Interviewer: The target is the sulfurtransferase complex subunit TusB from Methylomonas: MLHLLSQLPLQAEVFARMAPGDDIVLLDATVCGALRGHQDNRLLQQVMARACQVYAMRDMVEAYGLQAGRLLPGVEPIDYAGLVELTVKHPAIHSWC

The starting nanobody, numbered sequentially along its chain, is: QVQLVESGGGLVQAGDSLRLSCAASGRTEYIDISAWFRQAPGKEREFVAAIDGRRGKEYYADSVRGRFTISKDNAKNTVNLRMNSLKSEDTAIYYCAALMFSRTESGHIKHIELYWGQGTQVTVSS

In silico complex, binder last:
Amino acid sequence: MLHLLSQLPLQAEVFARMAPGDDIVLLDATVCGALRGHQDNRLLQQVMARACQVYAMRDMVEAYGLQAGRLLPGVEPIDYAGLVELTVKHPAIHSWC
Amino acid sequence: QVQLVESGGGLVQAGDSLRLSCAASGRTEYIDISAWFRQAPGKEREFVAAIDGRRGKEYYADSVRGRFTISKDNAKNTVNLRMNSLKSEDTAIYYCAALMFSRTESGHIKHIELYWGQGTQVTVSS
């Protein structure tokens, strides 16, 4: 499943519904949860340890000044081509607004 | 709400050029991203190219960069893929895809709708 996250703080209940092989996209201001040292890094690290991949929209990473050295290791910046590929990969998409 | 029809496929020789077209109908003004994918026999579907319909930014897979050009004609509601210097490994069914984003009042993406064409066969013989 593809999960779209748009709000901070990240909610443990939402992450508990994610399964191995799911992909997560941080949209808009949610990319700030992937700043190294942010309180929500714990949830992101836990979900990646369960074989999920976390992505952050590159335009938002750049807008918030979270260049690669400031992002939590394992979070991958993507552009719109990457978002297209994820929507093709997953038949089910859920937005956690 | 959106229908996509590919055309322009066929049998060509290595080194030839070919132009694919994707005609869109329905609520085409709401398409955010247009893309081409391909699937060779026994392989997974792979990304080829995409275009952001609003800003015109183009994206290419490494295997086609410099040989393929994606373009969009908003007046005609078509997305084109010009394929130059074709190779046997380009043989595949080519699919047009369109993504539409539904947004909340605050601008957050609420839902993504994905539409596919039926595909057009491209065969490159040596």

Designer: Every structure and outcome here is a computed prediction, with no binding measurements behind it.

Interviewer: What happens to binding if we go with F101P and L114F in the nanobody's CDR3?

Designer: It is predicted to get much weaker. F101 originally rests against target Y80 and L83, and L114 against target V88, but the variant has no reliable pose. Proline removes an aromatic ring and constrains the loop, while phenylalanine adds bulk, so either could be responsible.

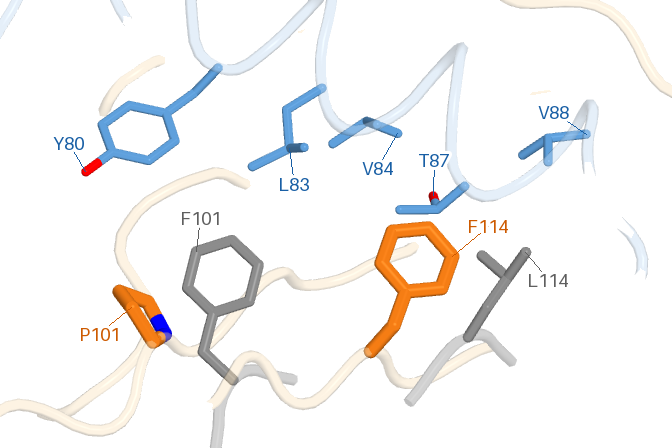
F101P and L114F near target Y80, L83, V84, T87 and V88, with old side chains gray, new ones orange and target residues blue. In every panel, a dashed line is a polar contact in that particular model; the discussion ignores those that don't recur across predictions.

Interviewer: Do F101W and T104S, both in CDR3, make the starting binder stickier?

Designer: No, far less sticky in the prediction, and no convincing pose emerges. T104 only grazes target C97, so I suspect tryptophan fits poorly where F101 meets target Y80 and L83, though the substitutions aren't tested separately.

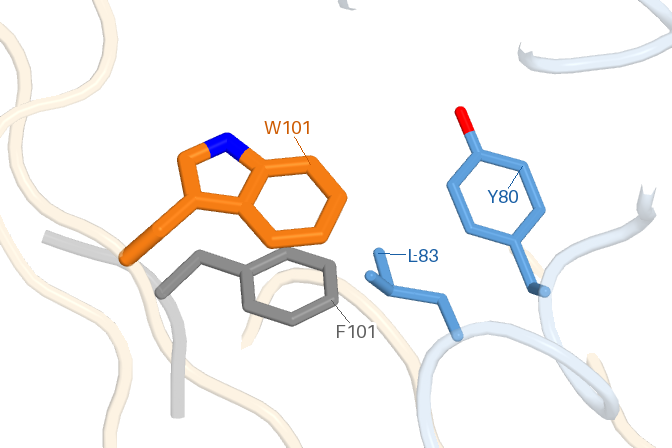
F101W beside target Y80 and L83.

Interviewer: Are L99W and H108Y in CDR3 favourable for binding?

Designer: They are predicted to be about neutral, so we keep the starting design. The pose changes, however. Binder position 99 leaves target V84 for I93 and a hydrogen bond with T87. Position 108 gives up target S6 and a hydrogen bond to D28, settling against D59, M60 and A63.

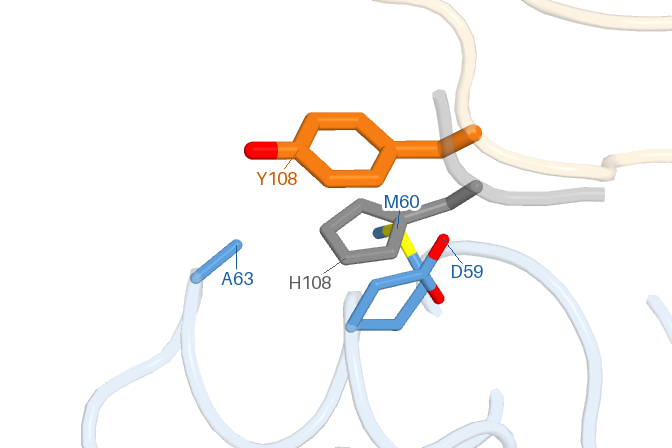
H108Y near target D59, M60 and A63, with the old binder overlaid on the new pose.

Interviewer: Should I expect D32V and I33V in CDR1 to leave binding intact, or change it?

Designer: Expect a change for the better, making this the best design so far. D32 has no stable contact, whereas V32 lies against target Y80, and V33 retains target Y80 and V84. A nonpolar side chain plausibly suits that ring better than a carboxylate. Elsewhere, binder R55 gains a salt bridge to target E62, though CDR3 loses hydrogen bonds to target D28 and S95.

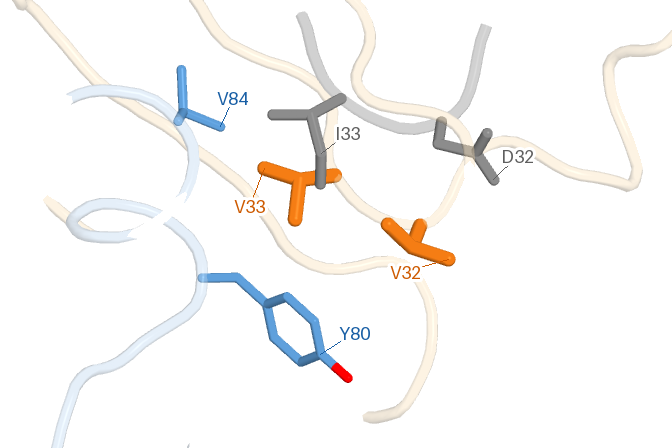
D32V and I33V beside target Y80 and V84.

Interviewer: Building on that, what happens with V32P in CDR1 and A50V in CDR2?

Designer: Predicted binding gets weaker. P32 loses the contact with target Y80, while V50 sits against target A81 as alanine does. Binder V33 and L99 also come away from target V84, and the R55 salt bridge disappears, suggesting a disturbance beyond the substituted positions.

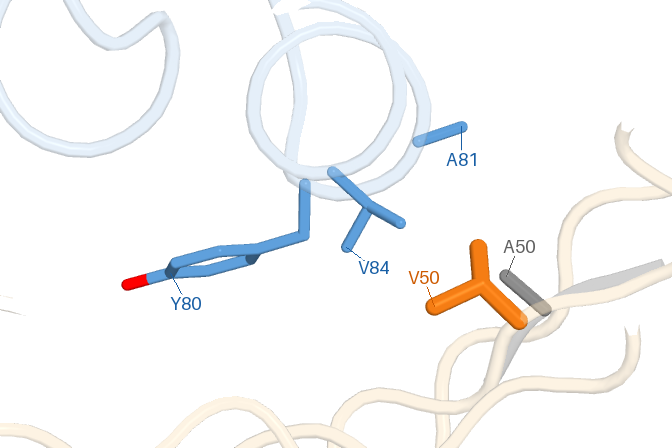
A50V near target Y80, A81 and V84.

Interviewer: Do L99A and F101V make it stickier?

Designer: No, much less sticky by prediction. Binder L99 covers target L83, V84 and T87, but alanine only brushes V84. Likewise, F101 covers target Y80 and L83, but valine scarcely reaches Y80. Shrinking both probably leaves the hydrophobic face of this helix poorly covered.

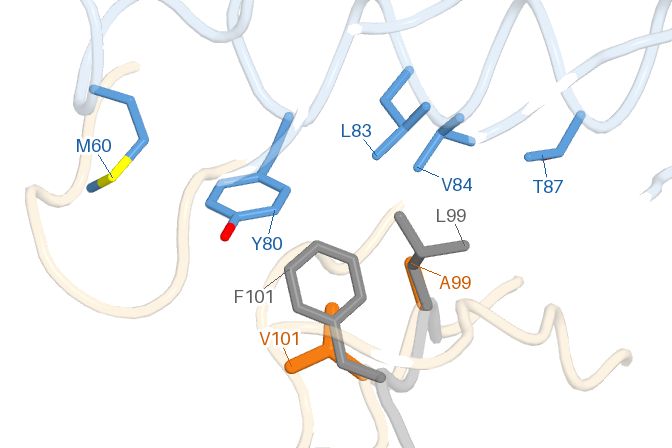
L99A and F101V near target M60, Y80, L83, V84 and T87.

Interviewer: Is V32I with I112T in CDR3 a favourable change?

Designer: No, the prediction is strongly unfavourable. I32 still meets target Y80. T112 keeps target L4 and gains a hydrogen bond to S95, but loses L83 and T87, and binder F101 slips off target Y80. The new polar bond apparently cannot replace the lost nonpolar packing.

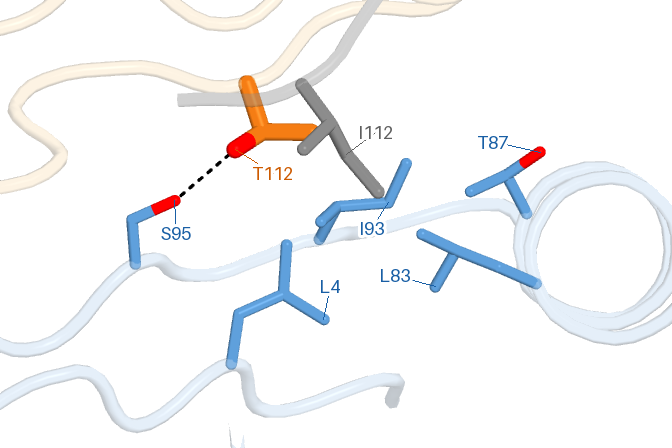
I112T near target L4, L83, T87, I93 and S95.

Interviewer: Should I expect D52N in CDR2 and R103A in CDR3 to leave binding intact?

Designer: No, expect it to be much worse, with no dependable pose. Binder D52 touches target Y80 and sits near the like-charged D59, so neutralizing it might seem helpful. But alanine removes R103's salt bridge to target D28, which may be the costlier change.

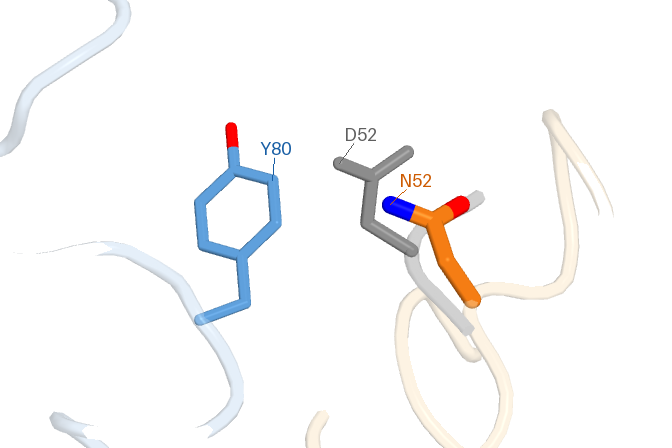
D52N beside target Y80.

Interviewer: What happens with R54Q and Y59S in CDR2?

Designer: Predicted binding is roughly unchanged, so we don't keep them. Binder position 54 has no lasting contact either way. Y59 lies against target D79 and A81, whereas serine only skims A81, suggesting that this ring is dispensable.

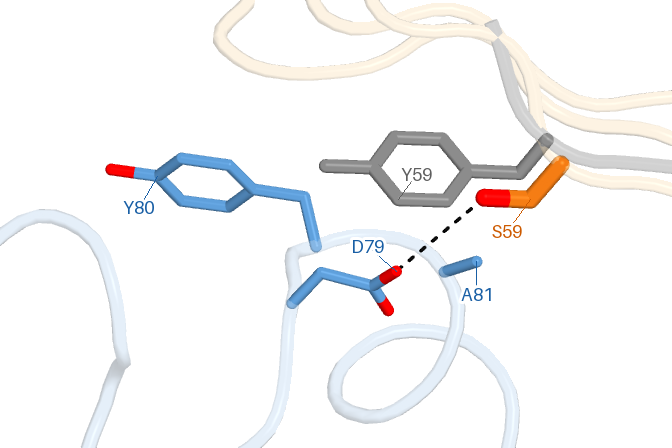
Y59S near target D79, Y80 and A81.

Interviewer: Do R54K and G107D in CDR3 make it stickier?

Designer: No, about equally sticky in the model. K54 stays clear of the target, and binder position 107 only grazes target D28 before and after. That marginal contact may explain why the added negative charge is tolerated.

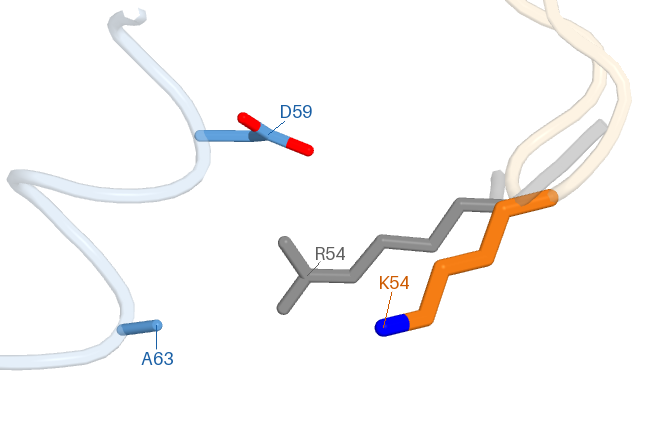
R54K near target D59 and A63.

Interviewer: Are I109Y and I112Q in CDR3 favourable?

Designer: No, they are predicted to be very unfavourable, and the pose becomes uncertain. Binder I109 nestles against target L27 and D28, with backbone hydrogen bonds to S6 and D28, while I112 contacts target L4, L83 and T87. Tyrosine may crowd the first site, and glutamine may be too polar for the second.

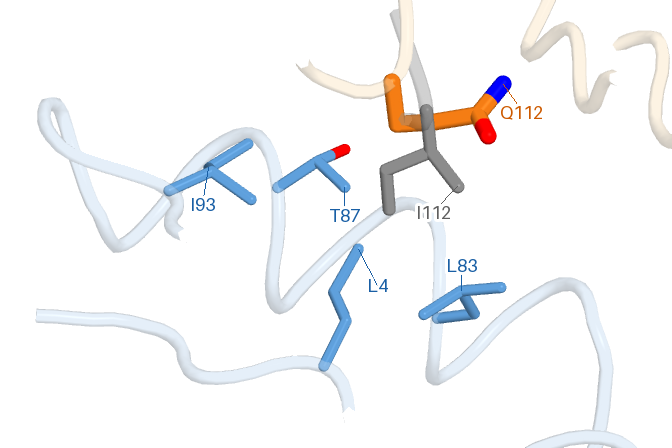
I112Q near target L4, L83, T87 and I93, with the variant overlaid on the earlier pose.

Interviewer: Should I expect H108R and H111G in CDR3 to change binding?

Designer: Yes, the predicted change is for the better, and this becomes the best design so far. H108 simply touches target Q7, while arginine hydrogen-bonds to it and also reaches S6. Binder position 111 stays in faint contact. Binder F101 gains target L27 and I109 gains target M60, so arginine's reach, glycine's flexibility or both may help the loop settle.

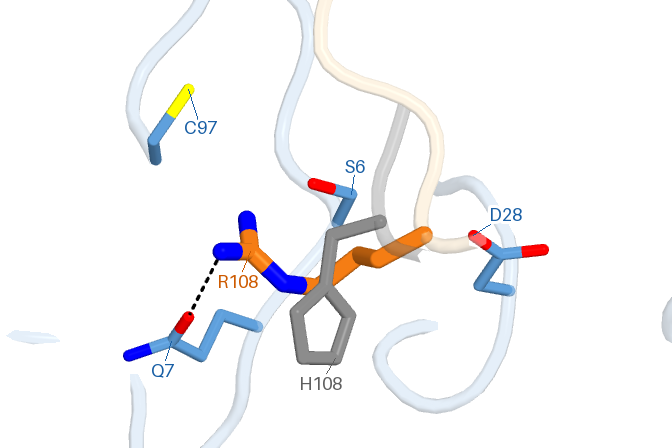
H108R near target S6, Q7, D28 and C97.

Interviewer: From there, what happens with D52E and L99V?

Designer: Predicted binding improves, and we carry both into the best design so far. The longer E52 packs against target Y80, which aspartate now hardly reaches. V99 keeps target V84 but gives up L83, while binder I112 gains target I93 and L114 gains target V88. The smaller valine may let its neighbours seat better, though neither substitution is isolated.

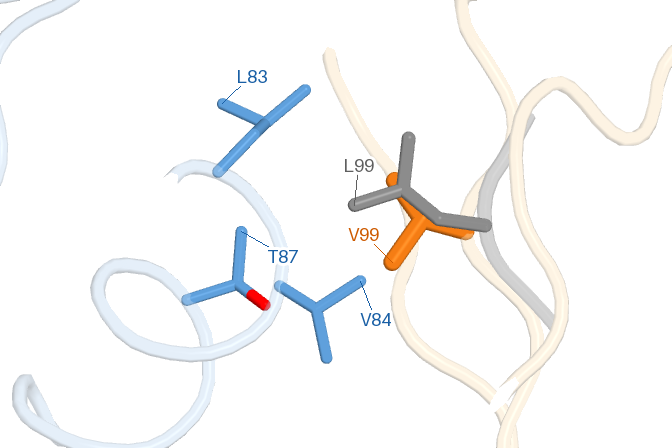
L99V near target L83, V84 and T87.

Interviewer: Do S102V and I112L in CDR3 make it stickier?

Designer: No, its predicted stickiness is about the same. Binder position 102 has no stable contact either way. L112 loses target I93 but holds L4, L83 and T87, so a similarly sized hydrophobic side chain seems sufficient.

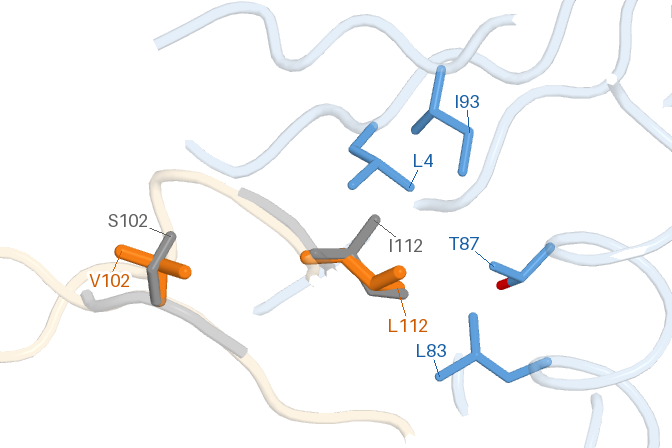
I112L and S102V, with target L4, L83, T87 and I93.

Interviewer: Are K57N in CDR2 and K110T in CDR3 favourable?

Designer: They come out neutral in the prediction, and aren't kept. N57 loses only a glancing contact with target D79. T110 adds contact with target C97 and preserves the hydrogen bond to S95, which comes from the binder's backbone and so needs no lysine.

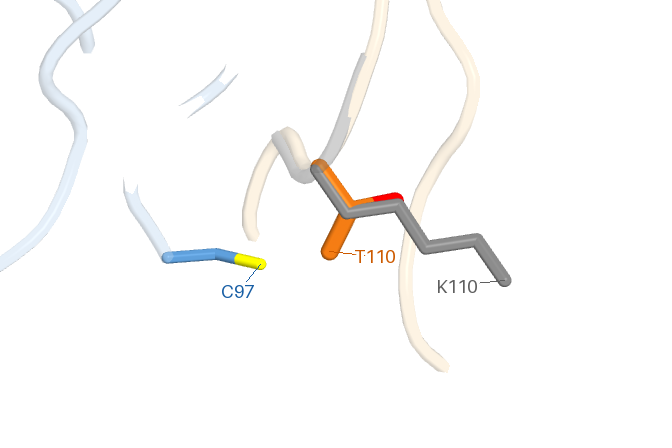
K110T beside target C97.

Interviewer: Should I expect R55I in CDR2 and F101H to leave binding intact?

Designer: No, expect a large loss, with no trustworthy pose. R55 now only brushes target E62, whereas F101 sits among target L27, M60, Y80 and L83. Histidine's smaller, more polar ring in that hydrophobic setting is the likelier cause.

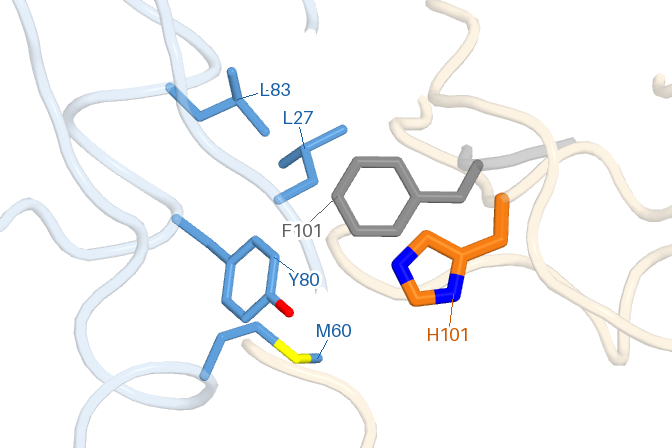
F101H among target L27, M60, Y80 and L83.

Interviewer: What happens with A35Y in CDR1 and R108N?

Designer: Predicted binding gets much weaker, and the pose shifts. A35 just grazes target V84, whereas tyrosine meets T87 and V88 and hydrogen-bonds to T87. N108 trades target S6 and Q7 for M60 and a hydrogen bond to D28. Tyrosine's bulk may force the shift, and the new bonds evidently don't compensate.

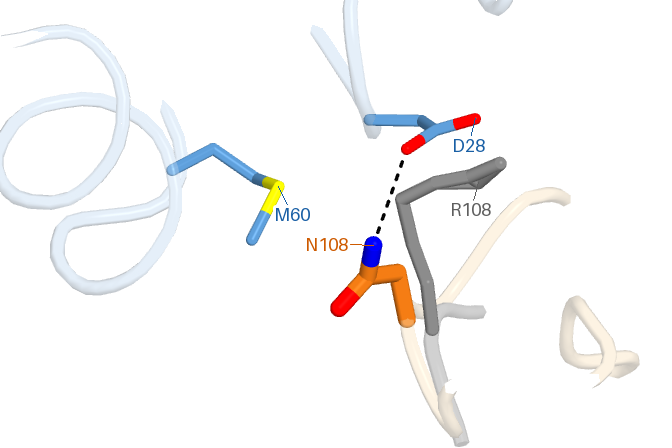
R108N near target D28 and M60, with the old binder overlaid on the new pose.

Interviewer: Do E52G and L114P make it stickier?

Designer: No, less sticky according to the model. Glycine gives up most of the contact with target Y80. P114 keeps target T87 but exchanges V88 for I93, and binder I112 loses target T87. Thinner packing along the helix probably outweighs a new hydrogen bond from binder R108 to target S6.

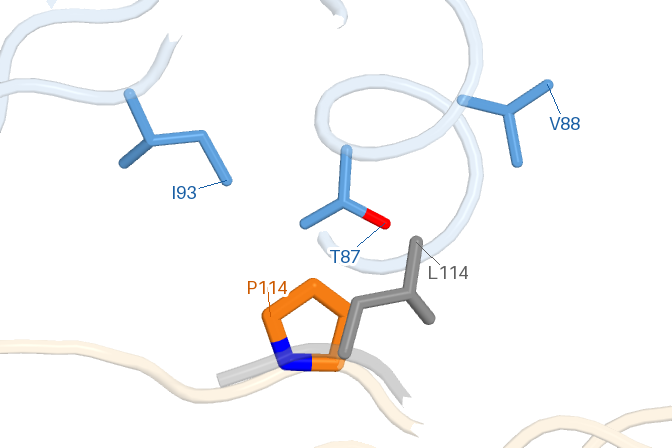
L114P near target T87, V88 and I93.

Interviewer: Is I112L with E113H in CDR3 favourable?

Designer: It is predicted to be neither favourable nor harmful. Leucine again keeps target L4, L83 and T87 without I93, and binder position 113 has no regular contact as either residue.

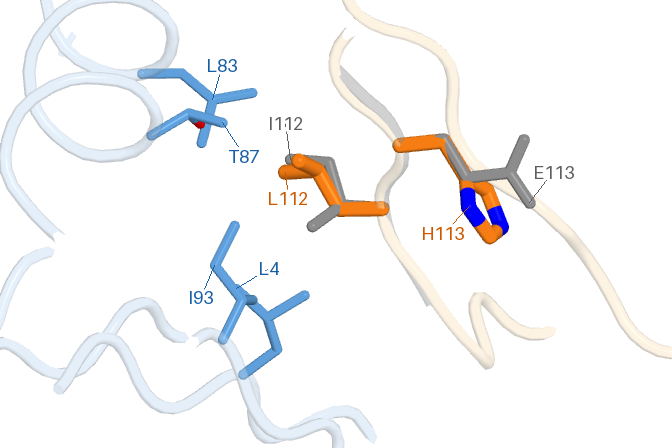
I112L and E113H, with target L4, L83, T87 and I93.

Interviewer: Which design is best overall?

Designer: The one carrying D32V, I33V, D52E, L99V, H108R and H111G. It has a confident modelled interface and is predicted to bind far better than the start: QVQLVESGGGLVQAGDSLRLSCAASGRTEYIVVSAWFRQAPGKEREFVAAIEGRRGKEYYADSVRGRFTISKDNAKNTVNLRMNSLKSEDTAIYYCAAVMFSRTESGRIKGIELYWGQGTQVTVSS

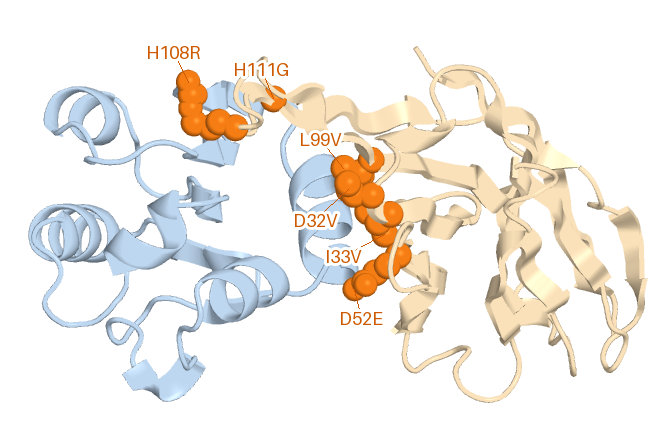
The final complex, with the target pale blue, the binder pale orange and side chains that differ from the start as orange spheres.

Interviewer: What does this target want from a binder?

Designer: The predictions favor nonpolar coverage of the target helix from Y80 to V88. On the binder, that means valines at 32, 33 and 99, leucine at 114, and framework F37, F47 and W116, with E52 also reaching target Y80. They favor phenylalanine at 101, against target L27, M60, Y80 and L83, and isoleucine or leucine at 112, against target L4, L83 and T87.

Around that core, they favor binder R103 pairing with target D28, R108 bonding to target Q7, and I109 lying against target L27, with the backbone of 109 and 110 bonding to target S6, D28 and S95. Binder positions 54, 57, 59, 102, 107 and 113 tolerate the changes tried.

Because substitutions come in pairs, individual blame is inferred. Still, the predictions argue against replacing binder F101, removing R103, putting polar residues at 112, adding bulk at 35 or 109, and placing proline at 32 or 114.